Q: The target is the tRNA threonylcarbamoyladenosine biosynthesis protein TsaE from Epsilonproteobacteria.

Target sequence: MEAPLEGLMSVAEQMKEIFPDDAVIFLRGNLAAGKTTLTKALAKVKGCSDEVTSPTFSIQQIYDNGLYHYDLYQCPNEKFMAMGLLESLEEPGWHLIEWGDEALENLLRMHGFYVAVVEITPKEGKRQYKVTTDA

Starting minibinder: HLTVIRVRFRVTESVRAVIDAAVARLVAAGVPADDIGLIVELDLDESDGSVEAWPTLYKIPRN

Predicted complex (target, then binder):
């Protein structure tokens, strides 16, 4: 079920070439191990030395070298704002957001953040990573 | 009138270089750079780890 490591690292390297140094990246699609393994690969291409783990009951995890990981499953947008997380998104680096809704995505675009969406779709024997962003 | 460019390649080339070339073509055709959207489909074959990339550049629709 897991993607081969070399292939997943190639996916992450291509994403690094697409994303600017400062970006908000929404992770969507199946919740299974695909998002976690992609996050680990992105951390490696970003040069992070910290161990990447799922923030299952933590809303935000901060890693070295400008990687931030958010799980908003139980975090309505009002709570996101009340916790000061909008200000946290201004920190340099990549902000990976799981379970962010379209309203938050649009709000961040309105505030001038660079926003990308990565949708992970399992397909018979393959895994598609669809990146939607500005060129 | 050129508003969509779609390419396909294996991940032995830089996706950024392909994107930049396609952006240049759209700009030359009169599309402002701020109006260019990007979709990149990265297909990972789980059996052998090969990756195929398919960037699409398009003019973001107005109104």
């Amino acid at each position: 079920m897991e993607a081969p490591l070399e292939g997943l690292m190639s996916v992450a390297e291509q994403m690094k070439e697409i994303f600017p140094d400062d970006a908000v990246i929404f992770l969507r699609g199946n919740l299974a191990a695909g998002k976690t393994t992609l996050t680990k690969a992105l951390a490696k291409v970003k040069g992070c030395s910290d161990e990447v783990t799922s923030p299952t009951f933590s809303i935000q995890q901060i890693y070295d070298n400008g990687l931030y990981h958010y799980d908003l499953y139980q975090c309505p947008n009002e709570k996101f704002m009340a916790m000061g997380l909008l200000e946290s998104l201004e920190e340099p680096g990549w902000h990976l957001i799981e379970w962010g809704d379209e309203a938050l995505e649009n709000l961040l675009r309105m505030h001038g953040f660079y926003v990308a969406v990565v949708e992970i779709t399992p397909k018979e024997g393959k895994r598609q990573y669809k990146v939607t962003t500005d060129a | 009138h050129l508003t969509v460019i779609r390419v396909r390649f294996r991940v032995t080339e830089s996706v950024r270089a392909v994107i930049d070339a396609a952006v240049a073509r759209l700009v030359a055709a009169g599309v402002p750079a701020d109006d260019i959207g990007l979709i990149v489909e990265l297909d990972l074959d789980e059996s052998d780890g090969s990756v195929e990339a398919w960037p699409t550049l398009y003019k973001i629709p107005r109104n």

A: Every effect on binding here is a prediction from computed structures, with nothing measured.

Q: Binder loop residue V11 rests against target Q14. What does V11I do?

A: Predicted affinity decreases. Isoleucine only grazes target S10 and Q14, so the larger side chain may sit less comfortably there.

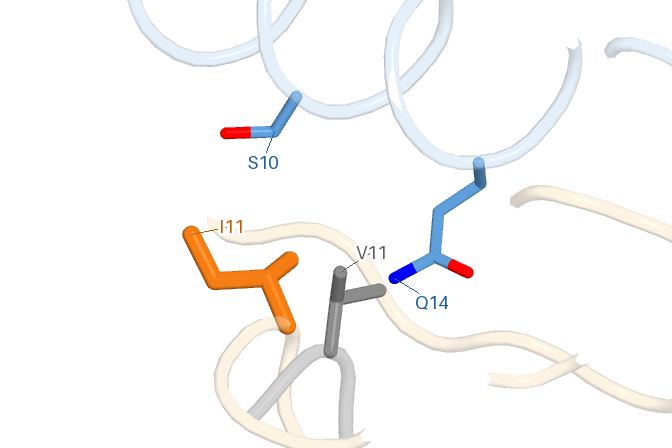
V11I beside target S10 and Q14, with the old side chain gray, the new one orange and target residues blue. These views use one predicted model apiece and draw its polar contacts as dashes; the discussion ignores those that don't recur across predictions.

Q: What about E46D with P55V? Binder loop residue E46 has a backbone hydrogen bond to target G125, touches G125 through R127, and forms a salt bridge with R127. Binder P55, in strand 3, has no lasting target contact.

A: The pair gives a predicted gain and becomes the parent sequence. D46 keeps the backbone bond and salt bridge, V55 still makes no lasting contact, and binder F9 and V11 add contacts with target Q14. The effect may be indirect, and neither substitution can be credited alone.

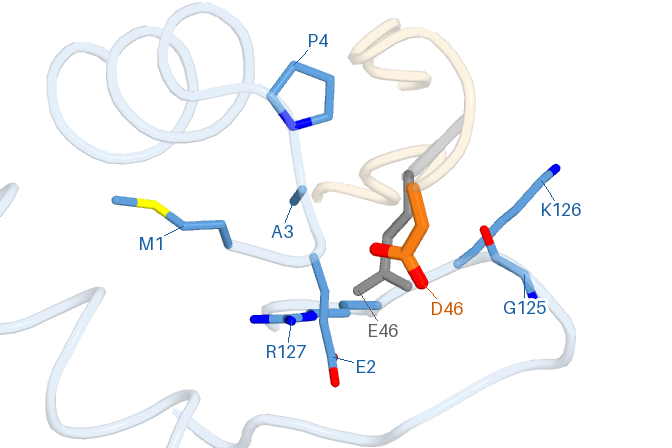
E46D with target G125, K126, R127 and M1 through P4.

Q: The backbone of binder loop residue E13 hydrogen-bonds to target Q14. How does E13L fare?

A: It is expected to hurt. That bond disappears, along with the contacts binder F9 and V11 had just gained. A hydrophobic side chain may change how this loop settles.

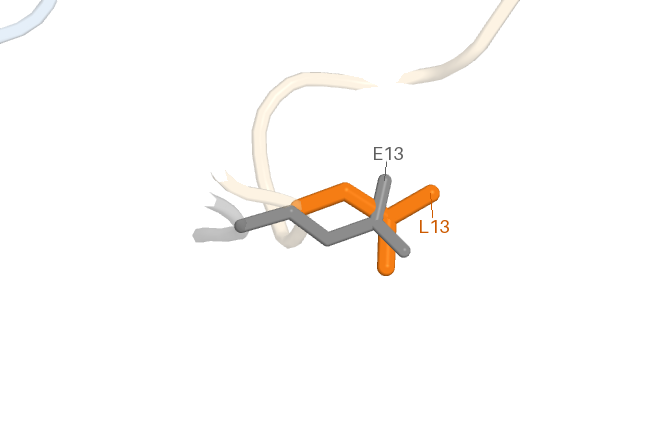
E13L, with no target residue near enough to show.

Q: In binder strand 2, V40 touches target I18 and pairs its backbone with target V131. What happens with V40W?

A: Predicted affinity decreases sharply. Tryptophan reaches target Q14, M15, I18 and V131, but binder R16 loses bonds to the target helix, and binder I36 loses its pairing with target A135. The bulky ring probably pries neighboring contacts apart.

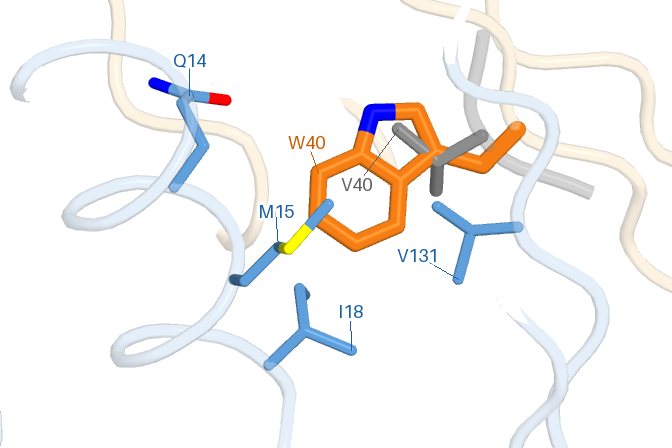
V40W among target Q14, M15, I18 and V131.

Q: And L42V with L44G? On the same binder strand, L42 contacts target V11 and Q14, while L44 contacts target A3, G7, L8 and Y129.

A: This variant brings a large predicted loss. Both positions keep their backbone pairing, but V42 packs only against target Y129, and glycine has no side chain to offer. Losing hydrophobic contact with the target helix is the likely cause.

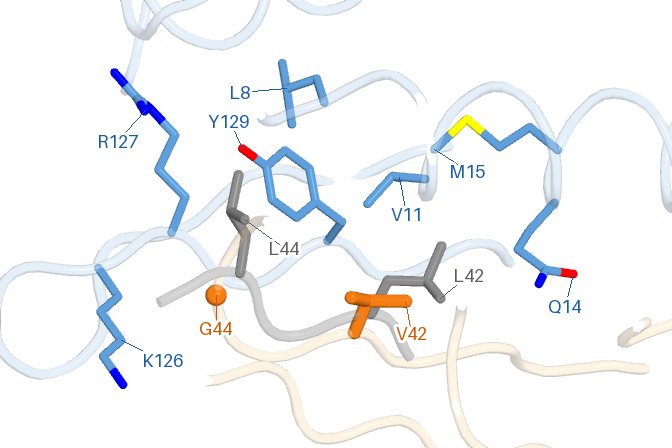
L42V and L44G with target L8, V11, Q14, R127 and Y129.

Q: Binder V51, in strand 3, lies against target G7 and V11. What about V51H?

A: The substitution is expected to hurt. Histidine merely brushes target G7, S10 and V11, suggesting that a polar ring suits this patch less than a compact hydrophobic group.

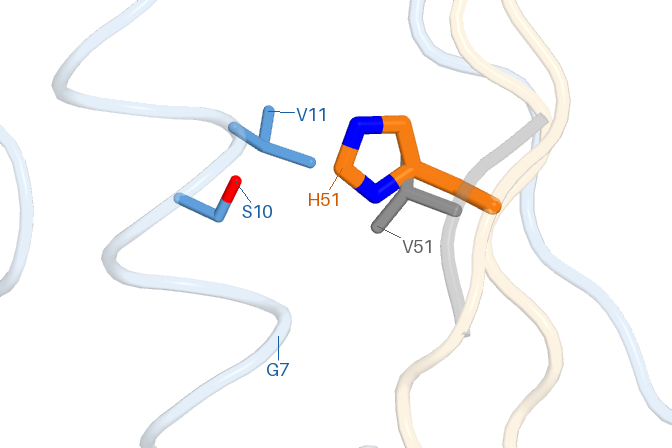
V51H beside target G7, S10 and V11.

Q: In the binder's helix, V15 touches target Q14 and E17 and bonds to both through its backbone. What does V15T change?

A: Predicted affinity decreases. Threonine keeps the backbone bonds and adds a hydrogen bond to target Q14, but gives up the packing. The hydroxyl apparently cannot make up for the methyl it replaces.

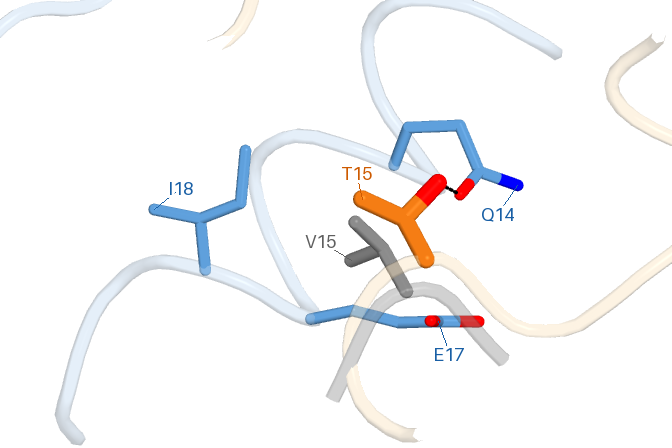
V15T with target Q14, E17 and I18.

Q: Back at binder E13, with its backbone bond to target Q14, how does E13Q compare?

A: Predicted affinity is essentially unchanged, and the parent sequence keeps E13. Glutamine preserves the bond. Taken with E13L, this suggests that polarity matters more here than charge.

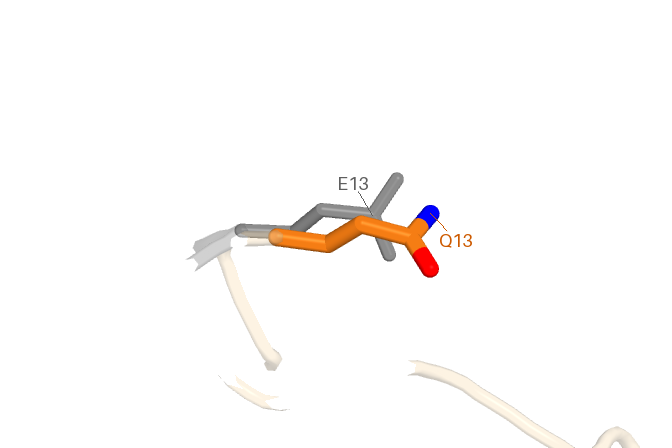
E13Q, with no target residue within drawing range.

Q: Suppose L42I comes with D46Q. Binder L42 touches target V11 and Q14, and binder D46 forms the salt bridge to target R127.

A: Together they give a predicted loss. I42 keeps target V11 but no longer reaches Q14, while the neutral Q46 touches target R127 without a salt bridge. Either change could be responsible.

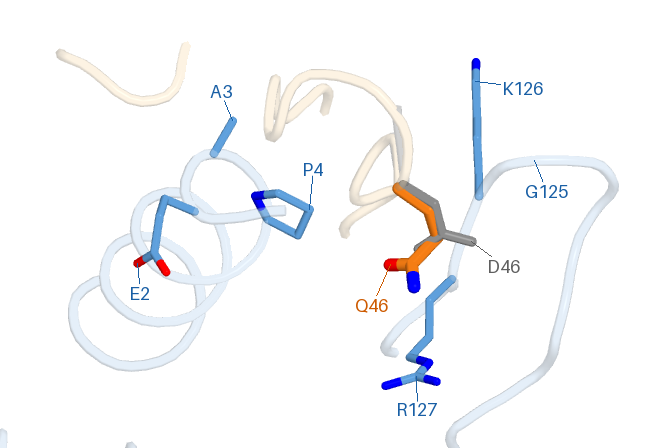
D46Q with target G125, K126, R127 and E2 through P4.

Q: What about L42Y alone, replacing that same leucine against target V11 and Q14?

A: Predicted affinity increases, and this variant becomes the parent sequence. Tyrosine keeps both contacts and the backbone pairing with target Y129, and adds a hydrogen bond to target Q14. The ring's fit, the new bond or both could explain the gain.

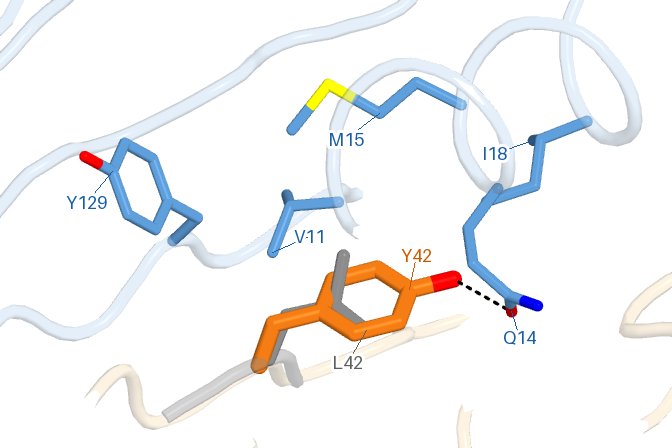
L42Y among target V11, Q14, M15, I18 and Y129.

Q: Binder D43, in strand 2, has a salt bridge to target K123 and a hydrogen bond to target Q128. What follows from D43H?

A: The prediction hardly moves, so D43 stays. Histidine trades both interactions for packing against target Q128, which suggests that this salt bridge is dispensable.

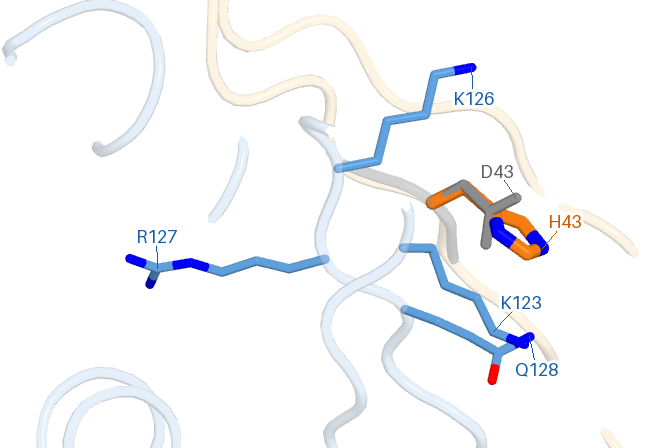
D43H with target K123, K126, R127 and Q128.

Q: How about V40L with D48N? Binder V40 sits against target I18, and binder loop residue D48 only skims target A3.

A: The pair is expected to hurt. L40 adds contact with target V131 and N48 still skims A3, but binder R16 and E41 lose hydrogen bonds to target I18 and Q128. Leucine may nudge the strand, though its effect is not isolated.

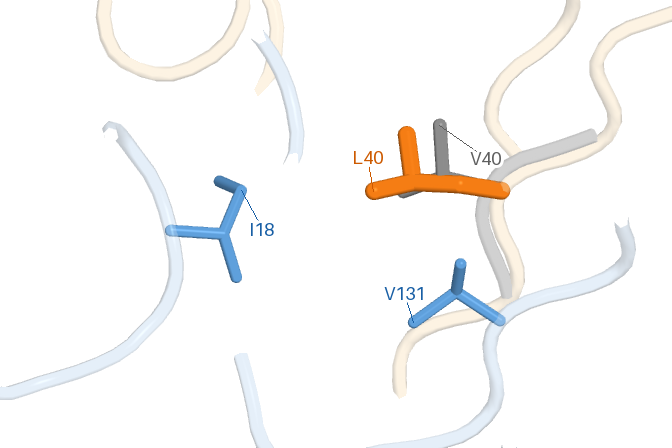
V40L beside target I18 and V131.

Q: Binder Y42 contacts target V11 and Q14 and hydrogen-bonds to the latter. What does Y42V do?

A: It causes a large predicted loss. Valine retains target V11 and the backbone pairing but loses target Q14 entirely. It is probably too short to fill the space.

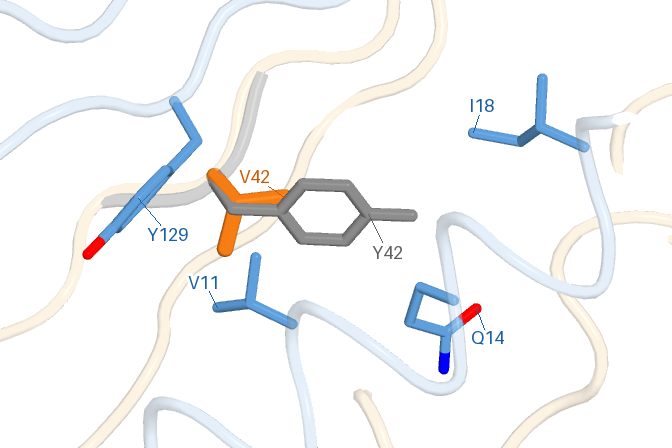
Y42V with target V11, Q14, I18 and Y129.

Q: And Y42F, which removes the hydroxyl from that tyrosine bonded to target Q14?

A: Predicted affinity holds about level, and Y42 is retained. Phenylalanine lacks the side-chain hydrogen bond but nestles against target V11, Q14, M15 and Y129. The aromatic ring therefore seems to be what counts.

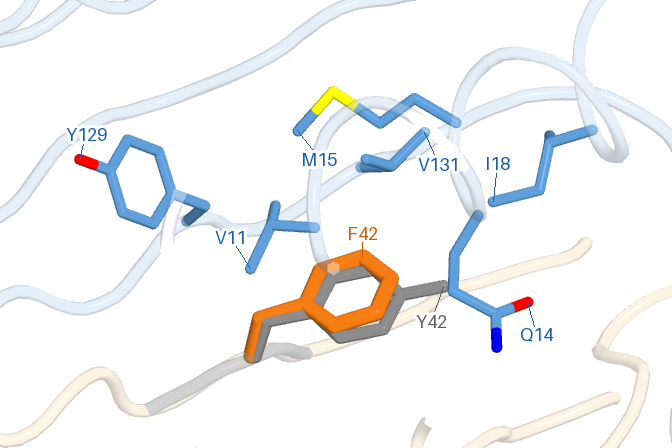
Y42F among target V11, Q14, M15, I18, Y129 and V131.

Q: What of V40I with L57S? Binder V40 contacts target I18, while binder L57, in strand 3, scarcely reaches target A135.

A: The variant is predicted to be neutral and is not carried forward. I40 touches target I18 and V131, and S57 has no persistent contact. Isoleucine branches near the backbone as valine does, which may help it fit this strand.

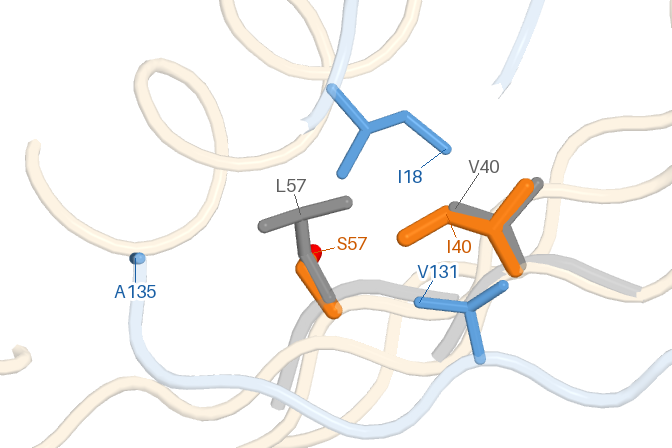
V40I and L57S with target I18, V131 and A135.

Q: Binder D46 contacts target G125 and K126 and pairs its charge with R127. What does the reversal D46E do?

A: There is no appreciable predicted change, so D46 remains. Glutamate keeps the backbone bond and salt bridge, and either acid seems adequate. This hints that P55V contributed to the earlier gain, though its contacts do not explain how.

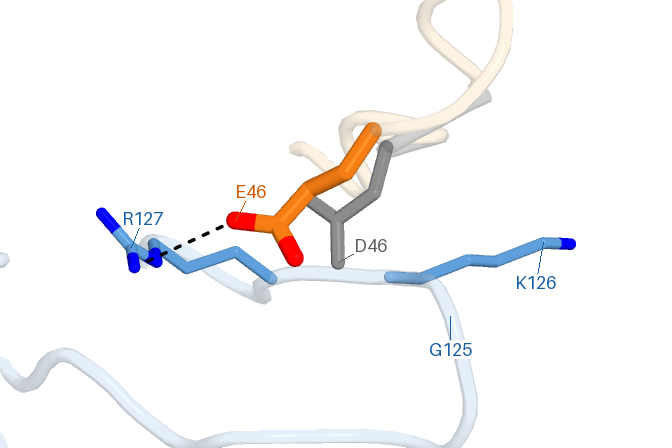
D46E beside target G125, K126 and R127.

Q: Consider V40N with L44F. Binder V40 and L44 pair with the backbones of target V131 and R127, and between them touch target I18, G7, L8 and Y129.

A: Predicted affinity decreases steeply, and the binder shifts. Its strand slips along the target, so binder N40, Y42 and F44 now pair with target T133, V131 and Y129. Possibly asparagine is unwelcome at the hydrophobic site while phenylalanine takes over the aromatic one, but their roles cannot be separated.

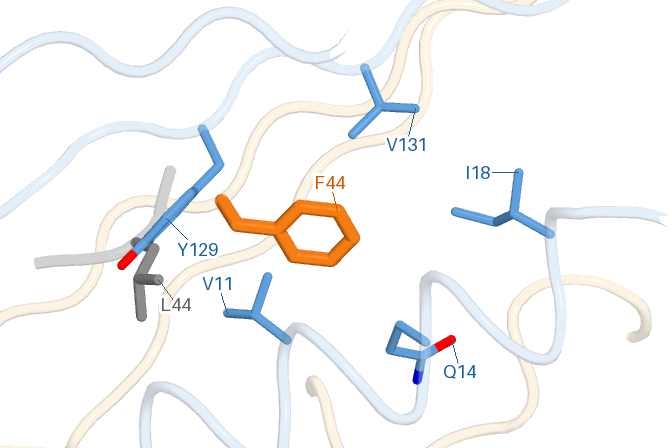
L44F with target V11, Q14, I18, Y129 and V131, the old binder overlaid on the new pose.

Q: What about R16Y with D43K? Binder helix residue R16 hydrogen-bonds to target E17 and I18, and binder D43 engages target K123 and Q128.

A: The result is a predicted loss. Y16 keeps its backbone bond to target E17 and leans against it, but loses the bond to I18. K43 only brushes target R127 and Q128. The missing bond or repulsion from the target's basic residues could be the cause.

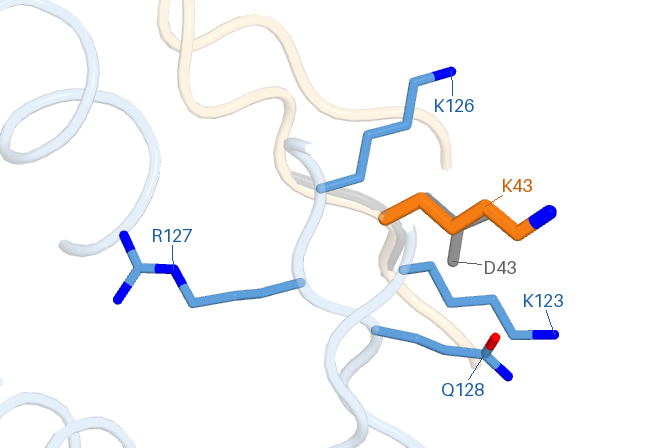
D43K with target K123, K126, R127 and Q128.

Q: Which design comes out best overall?

A: The one carrying L42Y, E46D and P55V. It shows a large predicted gain over the start, and its interface is modeled with confidence.

Final sequence: HLTVIRVRFRVTESVRAVIDAAVARLVAAGVPADDIGLIVEYDLDDSDGSVEAWVTLYKIPRN

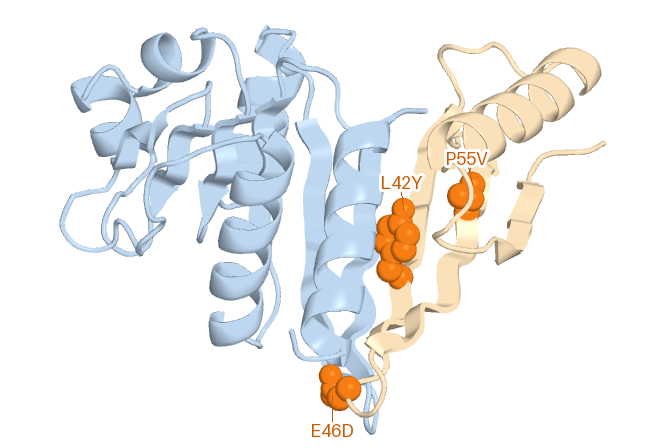
The final complex, with the target pale blue, the binder pale orange and the L42Y, E46D and P55V side chains as orange spheres.

Q: What does this target want from a binder?

A: The predictions favor a binder strand, running from I36 into the loop at 46, that pairs with the target backbone from A135 to G125 while laying hydrophobic side chains against the target helix. On the binder, that means valine or isoleucine at 40, tyrosine or phenylalanine at 42, valine at 51 and probably leucine at 44. An acid at 46 appears to suit target R127. Near target Q14 and E17, they favor keeping binder V11, V15 and probably R16, with a polar residue at 13.

They disfavor great bulk at binder position 40, a short side chain at 42, leucine at 13 and the polar replacements tried at 15 and 51. Extra contacts at one position are not expected to help if they cost the hydrogen bonds around it.